The surface this binder covers belongs to an RNase A-like domain-containing protein from Enterobacterales. It takes in part of a helix, several strands and the neighboring loops, and it mixes charged side chains with aromatic and aliphatic ones.

Here is the target: MEHESGGLGHTISRHVGQTPRQLLERLSNPRAPSRASSFMSLRQAELVISEVLSVKKNQLESALKYMNSGERMRLDHRFNAPIGIYIDKGSDVVKKAYAVRLILQARKHGDKIYYIVTAFPVP

And here is our starting design, an 82-residue minibinder: MTKKERTKRKVREFKREVRKRVREIKAAGPEEDVTININFDEPLDEKYVLLLRKGFLDVAKAEGMADKVISNFNIPKSDEDR

Structure prediction before any mutation:
């Protein structure tokens, strides 16, 4: 299983290196999510994502066994140190994020059986 | 009724329930992603699970919510899976 590191930065760019002002701007949109979050850097995001995929390898492989191509799944993993920041909609308080959520999509093509749709810090 | 016909009916009923839930989420003015937990109290046949997952995906796509909703199927393990 693999993901393409060169494409990851583009895939998750709105969750990498974002300032509190940028997060607040995103939350000001009426259609905004309940939370906006960011890794501190692309390097950090890559390390975090690699760790999640390693630690959750068996869970991922088991889930993929039963998934149709095009189906999405969620992986959450908690760390014992902050890996990003977040702001809840309706607040201006910057909080430390200790967990990450990955959204993956099954791809039953060639030697790749999934790809990362997005990844972002969560509480 | 044949096993195939019963399975088809169960999938159709499942999709109906999924559509209702997805529409509720859509009306609520959704967050970035929403997980729908789908719980079973008995082991299920693998082919049936694949049909249910396909049904979920089809409904989510039809409702324009494929980018928003994620299924989480909780299915007990059978002795064969242990």
């Amino acid at each position: 299983m693999e993901h393409e590191s060169g494409g990851l930065g583009h895939t998750i760019s709105r969750h990498v290196g974002q300032t509190p002002r940028q997060l607040l701007e995103r939350l000001s949109n009426p259609r905004a999510p309940s939370r906006a979050s960011s890794f501190m850097s692309l390097r950090q995001a890559e390390l975090v994502i690699s760790e999640v995929l390693s630690v959750k390898k068996n869970q991922l492989e088991s889930a993929l066994k039963y998934m149709n191509s095009g189906e999405r799944m969620r992986l959450d993993h908690r760390f014992n140190a902050p890996i990003g920041i977040y702001i809840d909609k309706g607040s201006d308080v910057v909080k430390k994020a200790y967990a990450v959520r990955l959204i993956l999509q099954a791809r039953k093509h060639g030697d790749k059986i999934y790809y990362i749709v997005t990844a972002f810090p969560v509480p | 009724m044949t096993k195939k016909e019963r399975t088809k009916r169960k999938v159709r009923e499942f999709k109906r329930e999924v559509r209702k839930r997805v529409r509720e989420i859509k009306a609520a003015g959704p967050e970035e992603d929403v997980t729908i937990n789908i719980n079973f109290d008995e082991p299920l046949d693998e082919k049936y699970v694949l049909l249910l997952r396909k049904g979920f995906l089809d409904v989510a796509k039809a409702e324009g919510m494929a980018d928003k909703v994620i299924s989480n199927f909780n299915i007990p393990k059978s002795d064969e899976d242990r």

Every structure and binding outcome you will see is a prediction, with no affinity measurement behind it. Each candidate is built on the current lead and compared with it. We begin with the starting design, which the model cannot place reliably on the target.

Candidate 1 carries D33→Y in a binder loop, along with E46→P, V49→I and L50→K in the second helix. None of the old residues has a contact we can trust. The result is a large predicted gain, and this becomes the current lead. Binder Y33 now lies against target I103, T118 and F120, while binder P46, I49 and K50 gather around target Y66. An aromatic ring plausibly suits that mostly nonpolar patch better than aspartate, although we cannot divide the credit among the four mutations.

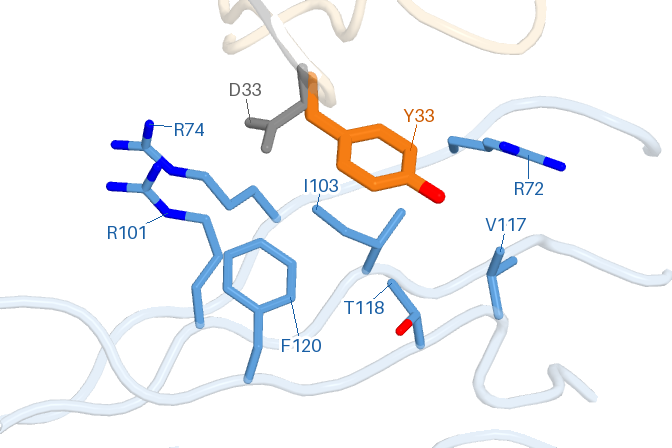
D33→Y near target I103, T118 and F120, with the old side chain gray, the new one orange and target residues blue, as in every close-up. Here and below, any dashes link polar atoms that lie close in one sampled model; a bond that most other predictions lack is treated as absent in the text.

Candidate 2 makes D81→V near the binder's C terminus, where the aspartate has no stable contact with the target. Predicted binding is essentially unchanged, so we keep the lead. Valine makes no lasting contact either, and new packing between binder T35 and target R74 brings no evident benefit.

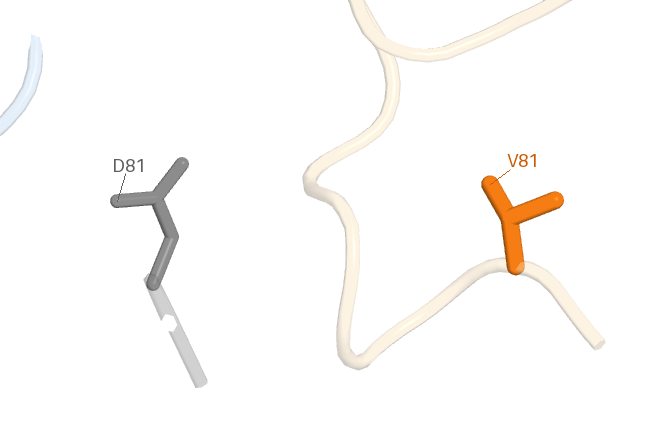
D81→V, with the old binder overlaid on the new pose and no target residue close enough to draw.

Candidate 3 combines E31→A, Y33→A, P46→Q and R53→I. In the lead, binder E31 grazes target S34, Y33 covers the I103 patch, and P46 rests on target Y66. Binder R53 lies along target Y66, M67 and E71, forming a salt bridge with the glutamate. By the model, this candidate is far less likely to bind, and it has no reliable pose. Removing the ring and the charge pair together probably undermines both the loop and the helix contacts.

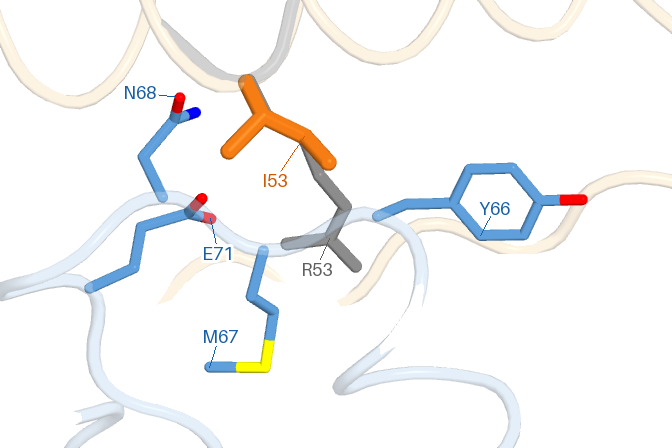
R53→I overlaid on the lead's pose, beside target Y66, M67 and E71.

Candidate 4 makes E32→Y, replacing a binder loop glutamate that pairs with target R14 and touches target P33. It underperforms in silico. The tyrosine finds no steady partner, and binder D67 also loses its packing and salt bridge with target R72. New contacts from binder E31 to target S34, and binder T35 to target R74, do not compensate. The likely lesson is that target R14 prefers a negative neighbor.

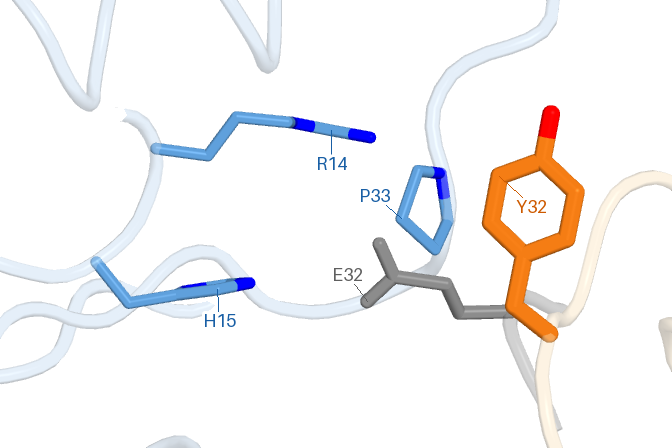
E32→Y near target R14, H15 and P33.

Candidate 5 brings Y33→R, K50→I and R53→Q. Binder Y33 sits on the I103 patch, K50 leans on target Y66, and R53 spans target Y66, M67 and E71. The calculation strongly disfavors the combination and cannot settle on a pose. Arginine puts a charge on a largely nonpolar surface, and glutamine cannot form the salt bridge; either could contribute.

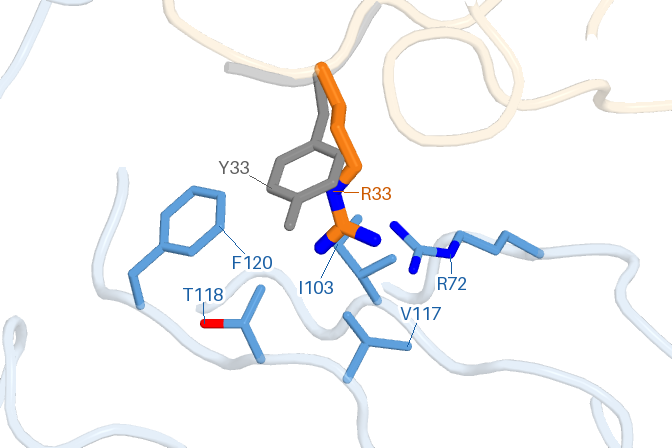
Y33→R overlaid on the lead's pose, near target R72, I103, T118 and F120.

Candidate 6 makes I70→Q in the binder's second strand, where isoleucine packs against target R72, M73 and I103. Predicted binding is reduced. Glutamine reaches the same residues, and binder T35 picks up target R74, so the contacts alone do not explain the loss. Perhaps a polar amide suits these greasy neighbors less well than a branched hydrocarbon that also favors strands.

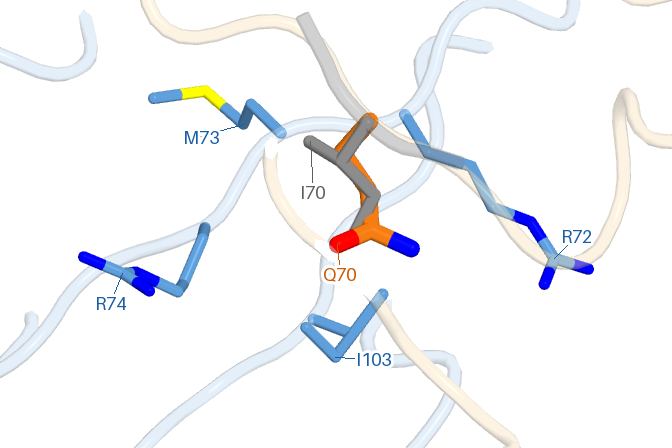
I70→Q beside target R72, M73, R74 and I103.

Candidate 7 has F14→L in the binder's first helix, with N72→Q and F73→W in its second strand. None of these old residues holds a steady contact with the target. This one outperforms the lead in silico and takes its place, with all three mutations carried forward. Binder Q72 now hydrogen-bonds to target R74, and binder T35 packs against that arginine too. Binder W73 just brushes target E71, while L14 stays out of contact. Glutamine's extra reach is an attractive explanation, but this candidate does not isolate it.

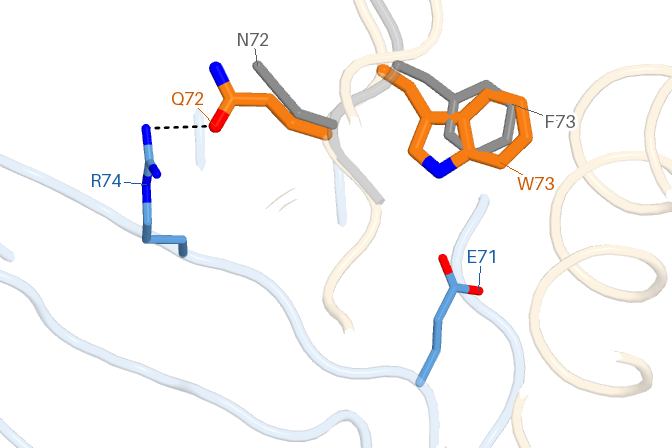
N72→Q and F73→W near target E71 and R74.

Candidate 8 makes T7→N at a position in the binder's first helix that does not engage the target. The model sees no real difference, and the lead stands. Asparagine also stays off the interface, which is presumably why the swap matters so little.

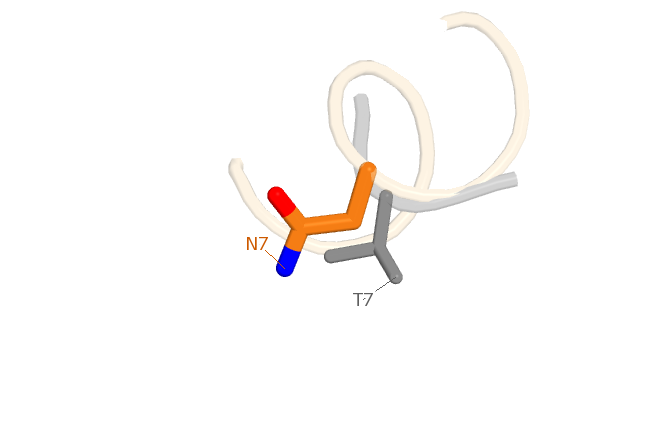
T7→N, with no target residue near enough to show.

Candidate 9 makes K10→I in the same helix, again replacing a residue with no regular target contact. It is about as likely to bind as the lead, by the model, and we set it aside. Isoleucine finds no partner, and added packing between binder K50 and target N68 makes no apparent difference.

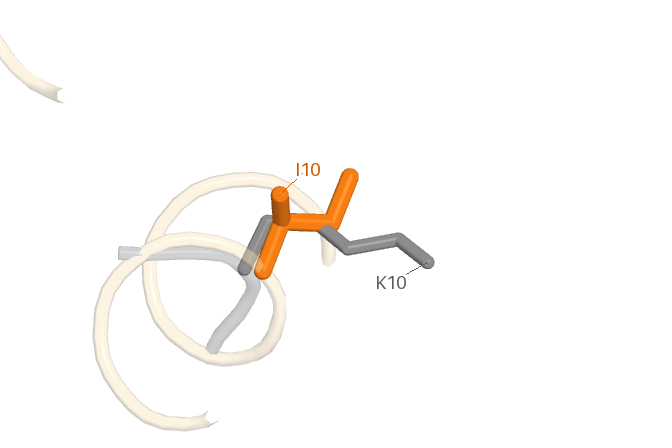
K10→I, with no target residue within drawing range.

Candidate 10 makes Y33→F, removing just the hydroxyl from the binder ring that sits on target I103, T118 and F120. Predicted binding is improved, and we adopt this as the current lead. Phenylalanine touches the same residues. My inference is that the patch favors a plain nonpolar ring, since a partly buried hydroxyl gives up water and may get nothing in return.

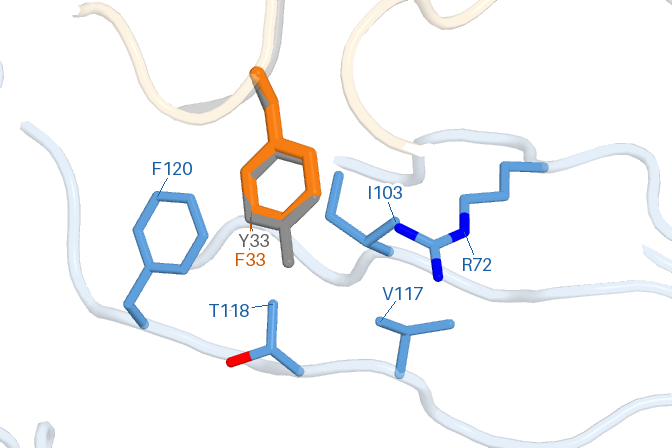
Y33→F near target I103, T118 and F120.

Candidate 11 combines T35→A, I49→Y, K50→D and R53→L. Binder T35 packs against target R74 and hydrogen-bonds to it. Binder I49, K50 and R53 surround target Y66, with K50 also making a backbone hydrogen bond to target N68, and R53 reaching target M67 and E71. We get a large predicted loss, with no dependable pose. The helix trades two positive charges for a negative one near target E71, and the threonine hydroxyl is gone, so there are several plausible causes.

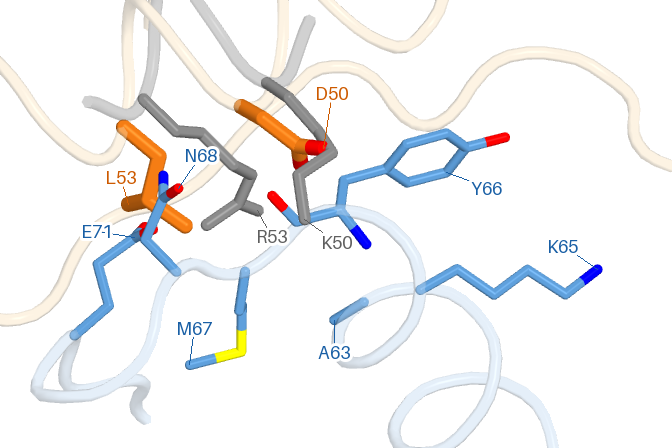
R53→L and K50→D overlaid on the lead's pose, near target Y66, M67, N68 and E71.

Candidate 12 carries E31→D, K54→E, Q72→L and K77→R. Binder E31 now rests on target P33 and S34 and hydrogen-bonds to the serine, including its backbone. Binder Q72 bonds to target R74, while K54 and K77 only skim target N68 and S62, respectively. Predicted binding is sharply reduced, and the model no longer places the binder with confidence. Aspartate may be too short to keep glutamate's hydrogen bonds, and leucine's side chain can make none, though the other mutations could matter too.

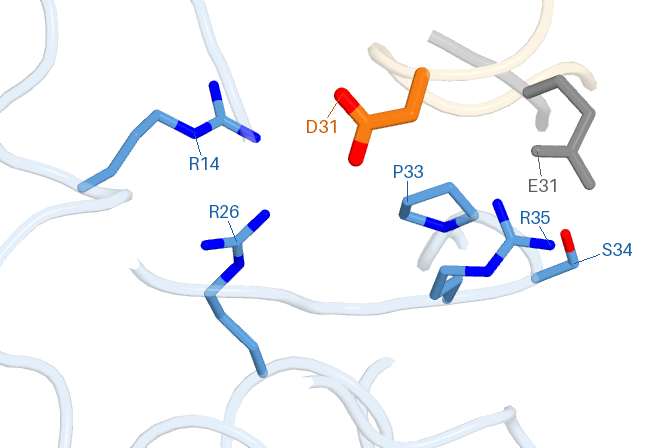
E31→D overlaid on the lead's pose, near target R14, P33 and S34.

Candidate 13 restores three starting residues through L14→F, F33→D and P46→E, and adds S71→P. Binder L14 is off the interface, F33 covers the I103 patch, P46 touches target Y66, and S71 lightly meets target E71 and R72. It underperforms badly in silico. Binder D33 only grazes target R72, I103 and T118, and binder P71 makes just a glancing contact with target R72. Nearby, binder E31 loses its hydrogen bonds to target S34 and binder P30 leaves target A32. Binder E46 keeps target Y66 and gains a salt bridge to target K65, and binder E32 gains target P33, but these are not enough. I suspect the missing ring, although proline could also disturb the strand.

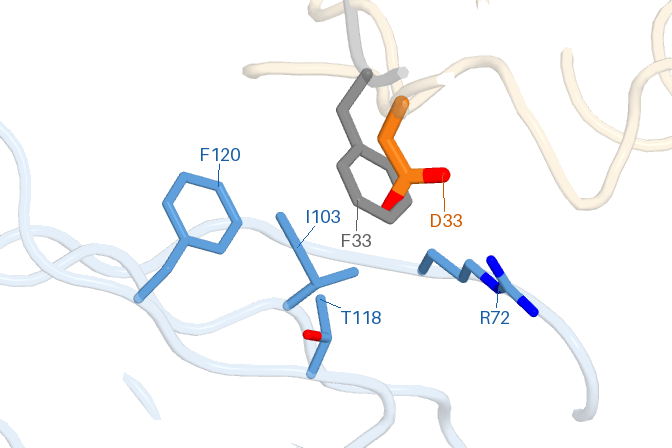
F33→D near target R72, I103, T118 and F120.

Candidate 14 makes E31→L alone, replacing the binder glutamate that lies against target P33 and hydrogen-bonds to target S34. The calculation disfavors it. Leucine holds no steady contact, and binder P30 slips off target A32, even as binder E32 picks up target P33. This suggests that the glutamate's hydrogen bonds help position the loop.

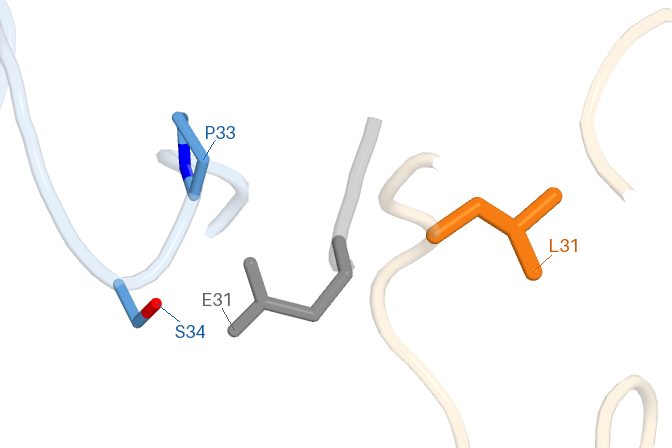
E31→L beside target P33 and S34.

Candidate 15 makes R53→K, keeping the charge of the binder arginine that spans target Y66, M67 and E71. The outcome is a predicted loss. Lysine retains target Y66 and the salt bridge to E71, but it misses M67. Charge alone seems insufficient here, and arginine's longer reach and flat guanidinium group probably fit the site better.

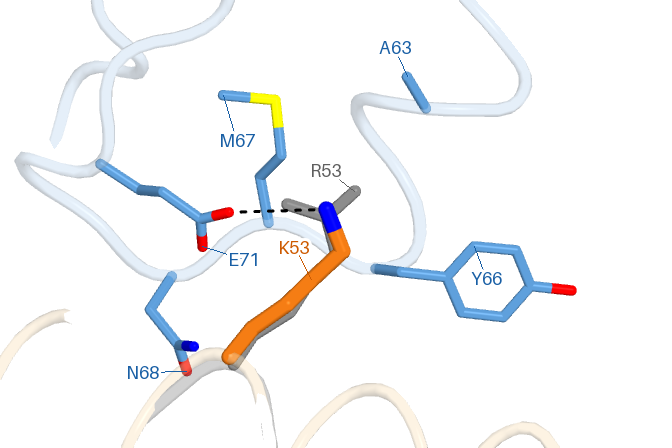
R53→K near target Y66, M67 and E71.

Candidate 16 brings E31→K, P46→A, R53→Q and L57→F. Binder E31 bonds to target S34, P46 and R53 flank target Y66, R53 pairs with target E71, and L57 rests against target G70 and E71. The model judges it much less likely to bind and offers no trustworthy pose. It alters both E31 and R53, each sensitive on its own, and the bulkier phenylalanine may add crowding.

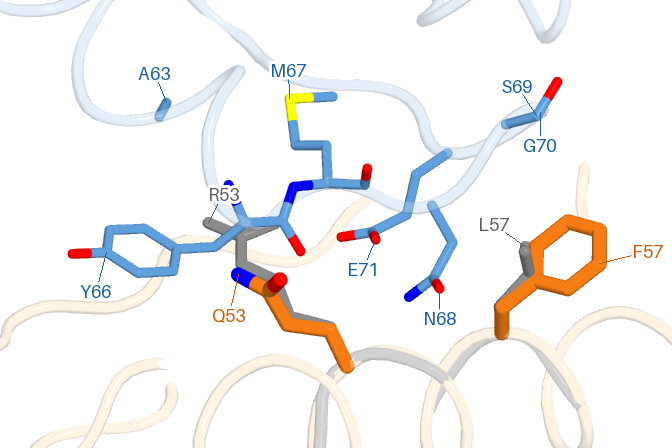
R53→Q and L57→F overlaid on the lead's pose, near target Y66, M67, G70 and E71.

Candidate 17 combines P46→L, I49→F and I70→F. Binder P46 and I49 sit against target Y66, and binder I70 in this lead lies along target R72, M73 and R74. Predicted binding falls steeply, and the pose becomes uncertain. All three replacements are nonpolar but larger, so poor shape fit is a reasonable guess, though we cannot say at which position.

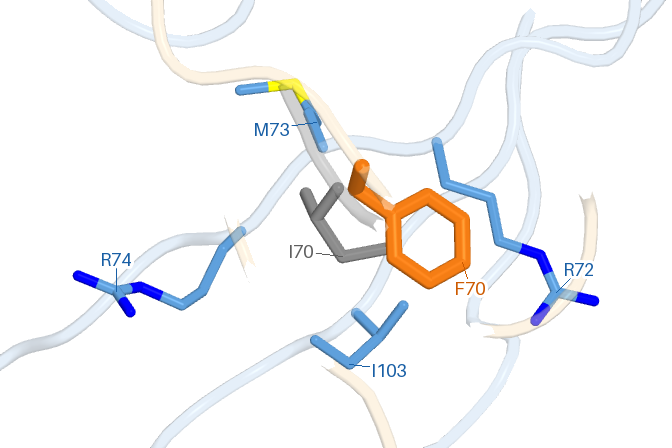
I70→F overlaid on the lead's pose, near target R72, M73, R74 and I103.

That leaves candidate 10 as the best design overall, with a confidently modelled interface and far better predicted binding than the start. It carries F14→L, D33→F, E46→P, V49→I, L50→K, N72→Q and F73→W.

Here is its sequence: MTKKERTKRKVRELKREVRKRVREIKAAGPEEFVTININFDEPLDPKYIKLLRKGFLDVAKAEGMADKVISQWNIPKSDEDR

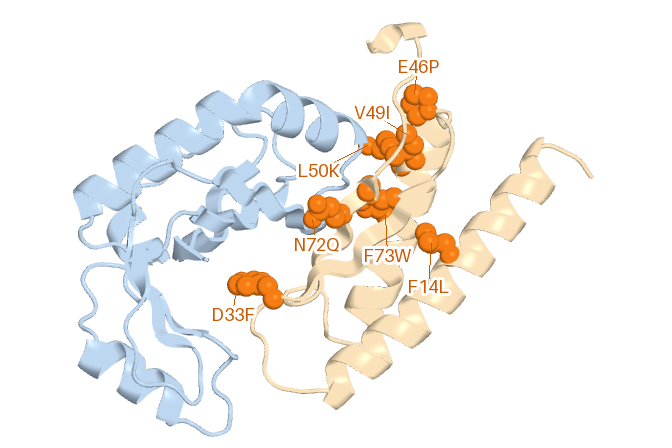
The whole final complex, with the target pale blue, the binder pale orange and side chains that differ from the start as orange spheres.

So what does this target want? The predictions favor an aromatic ring at binder position 33, phenylalanine over tyrosine, against target I103, T118 and F120. Next to it they favor glutamates at binder positions 31 and 32, hydrogen-bonding to target S34 and pairing with target R14. They prefer arginine at binder position 53, reaching target Y66, M67 and E71, and isoleucine at binder position 70, along target R72 to R74.

The evidence is less direct for the rest of the modelled interface. Binder P46, I49 and K50 surround target Y66, and L57 covers target G70 and E71. Binder T35 and Q72 offer polar partners to target R74, and binder D67 pairs with target R72.

The calculations argue against trading the loop glutamates for hydrophobic residues, putting a polar amide at binder position 70, or substituting even lysine for binder R53. More tentatively, because these came in combinations, they disfavor small or charged residues at binder position 33 and extra bulk around target Y66. The mutations tried at binder positions 7, 10 and 81, away from the interface, leave predicted binding about where it was.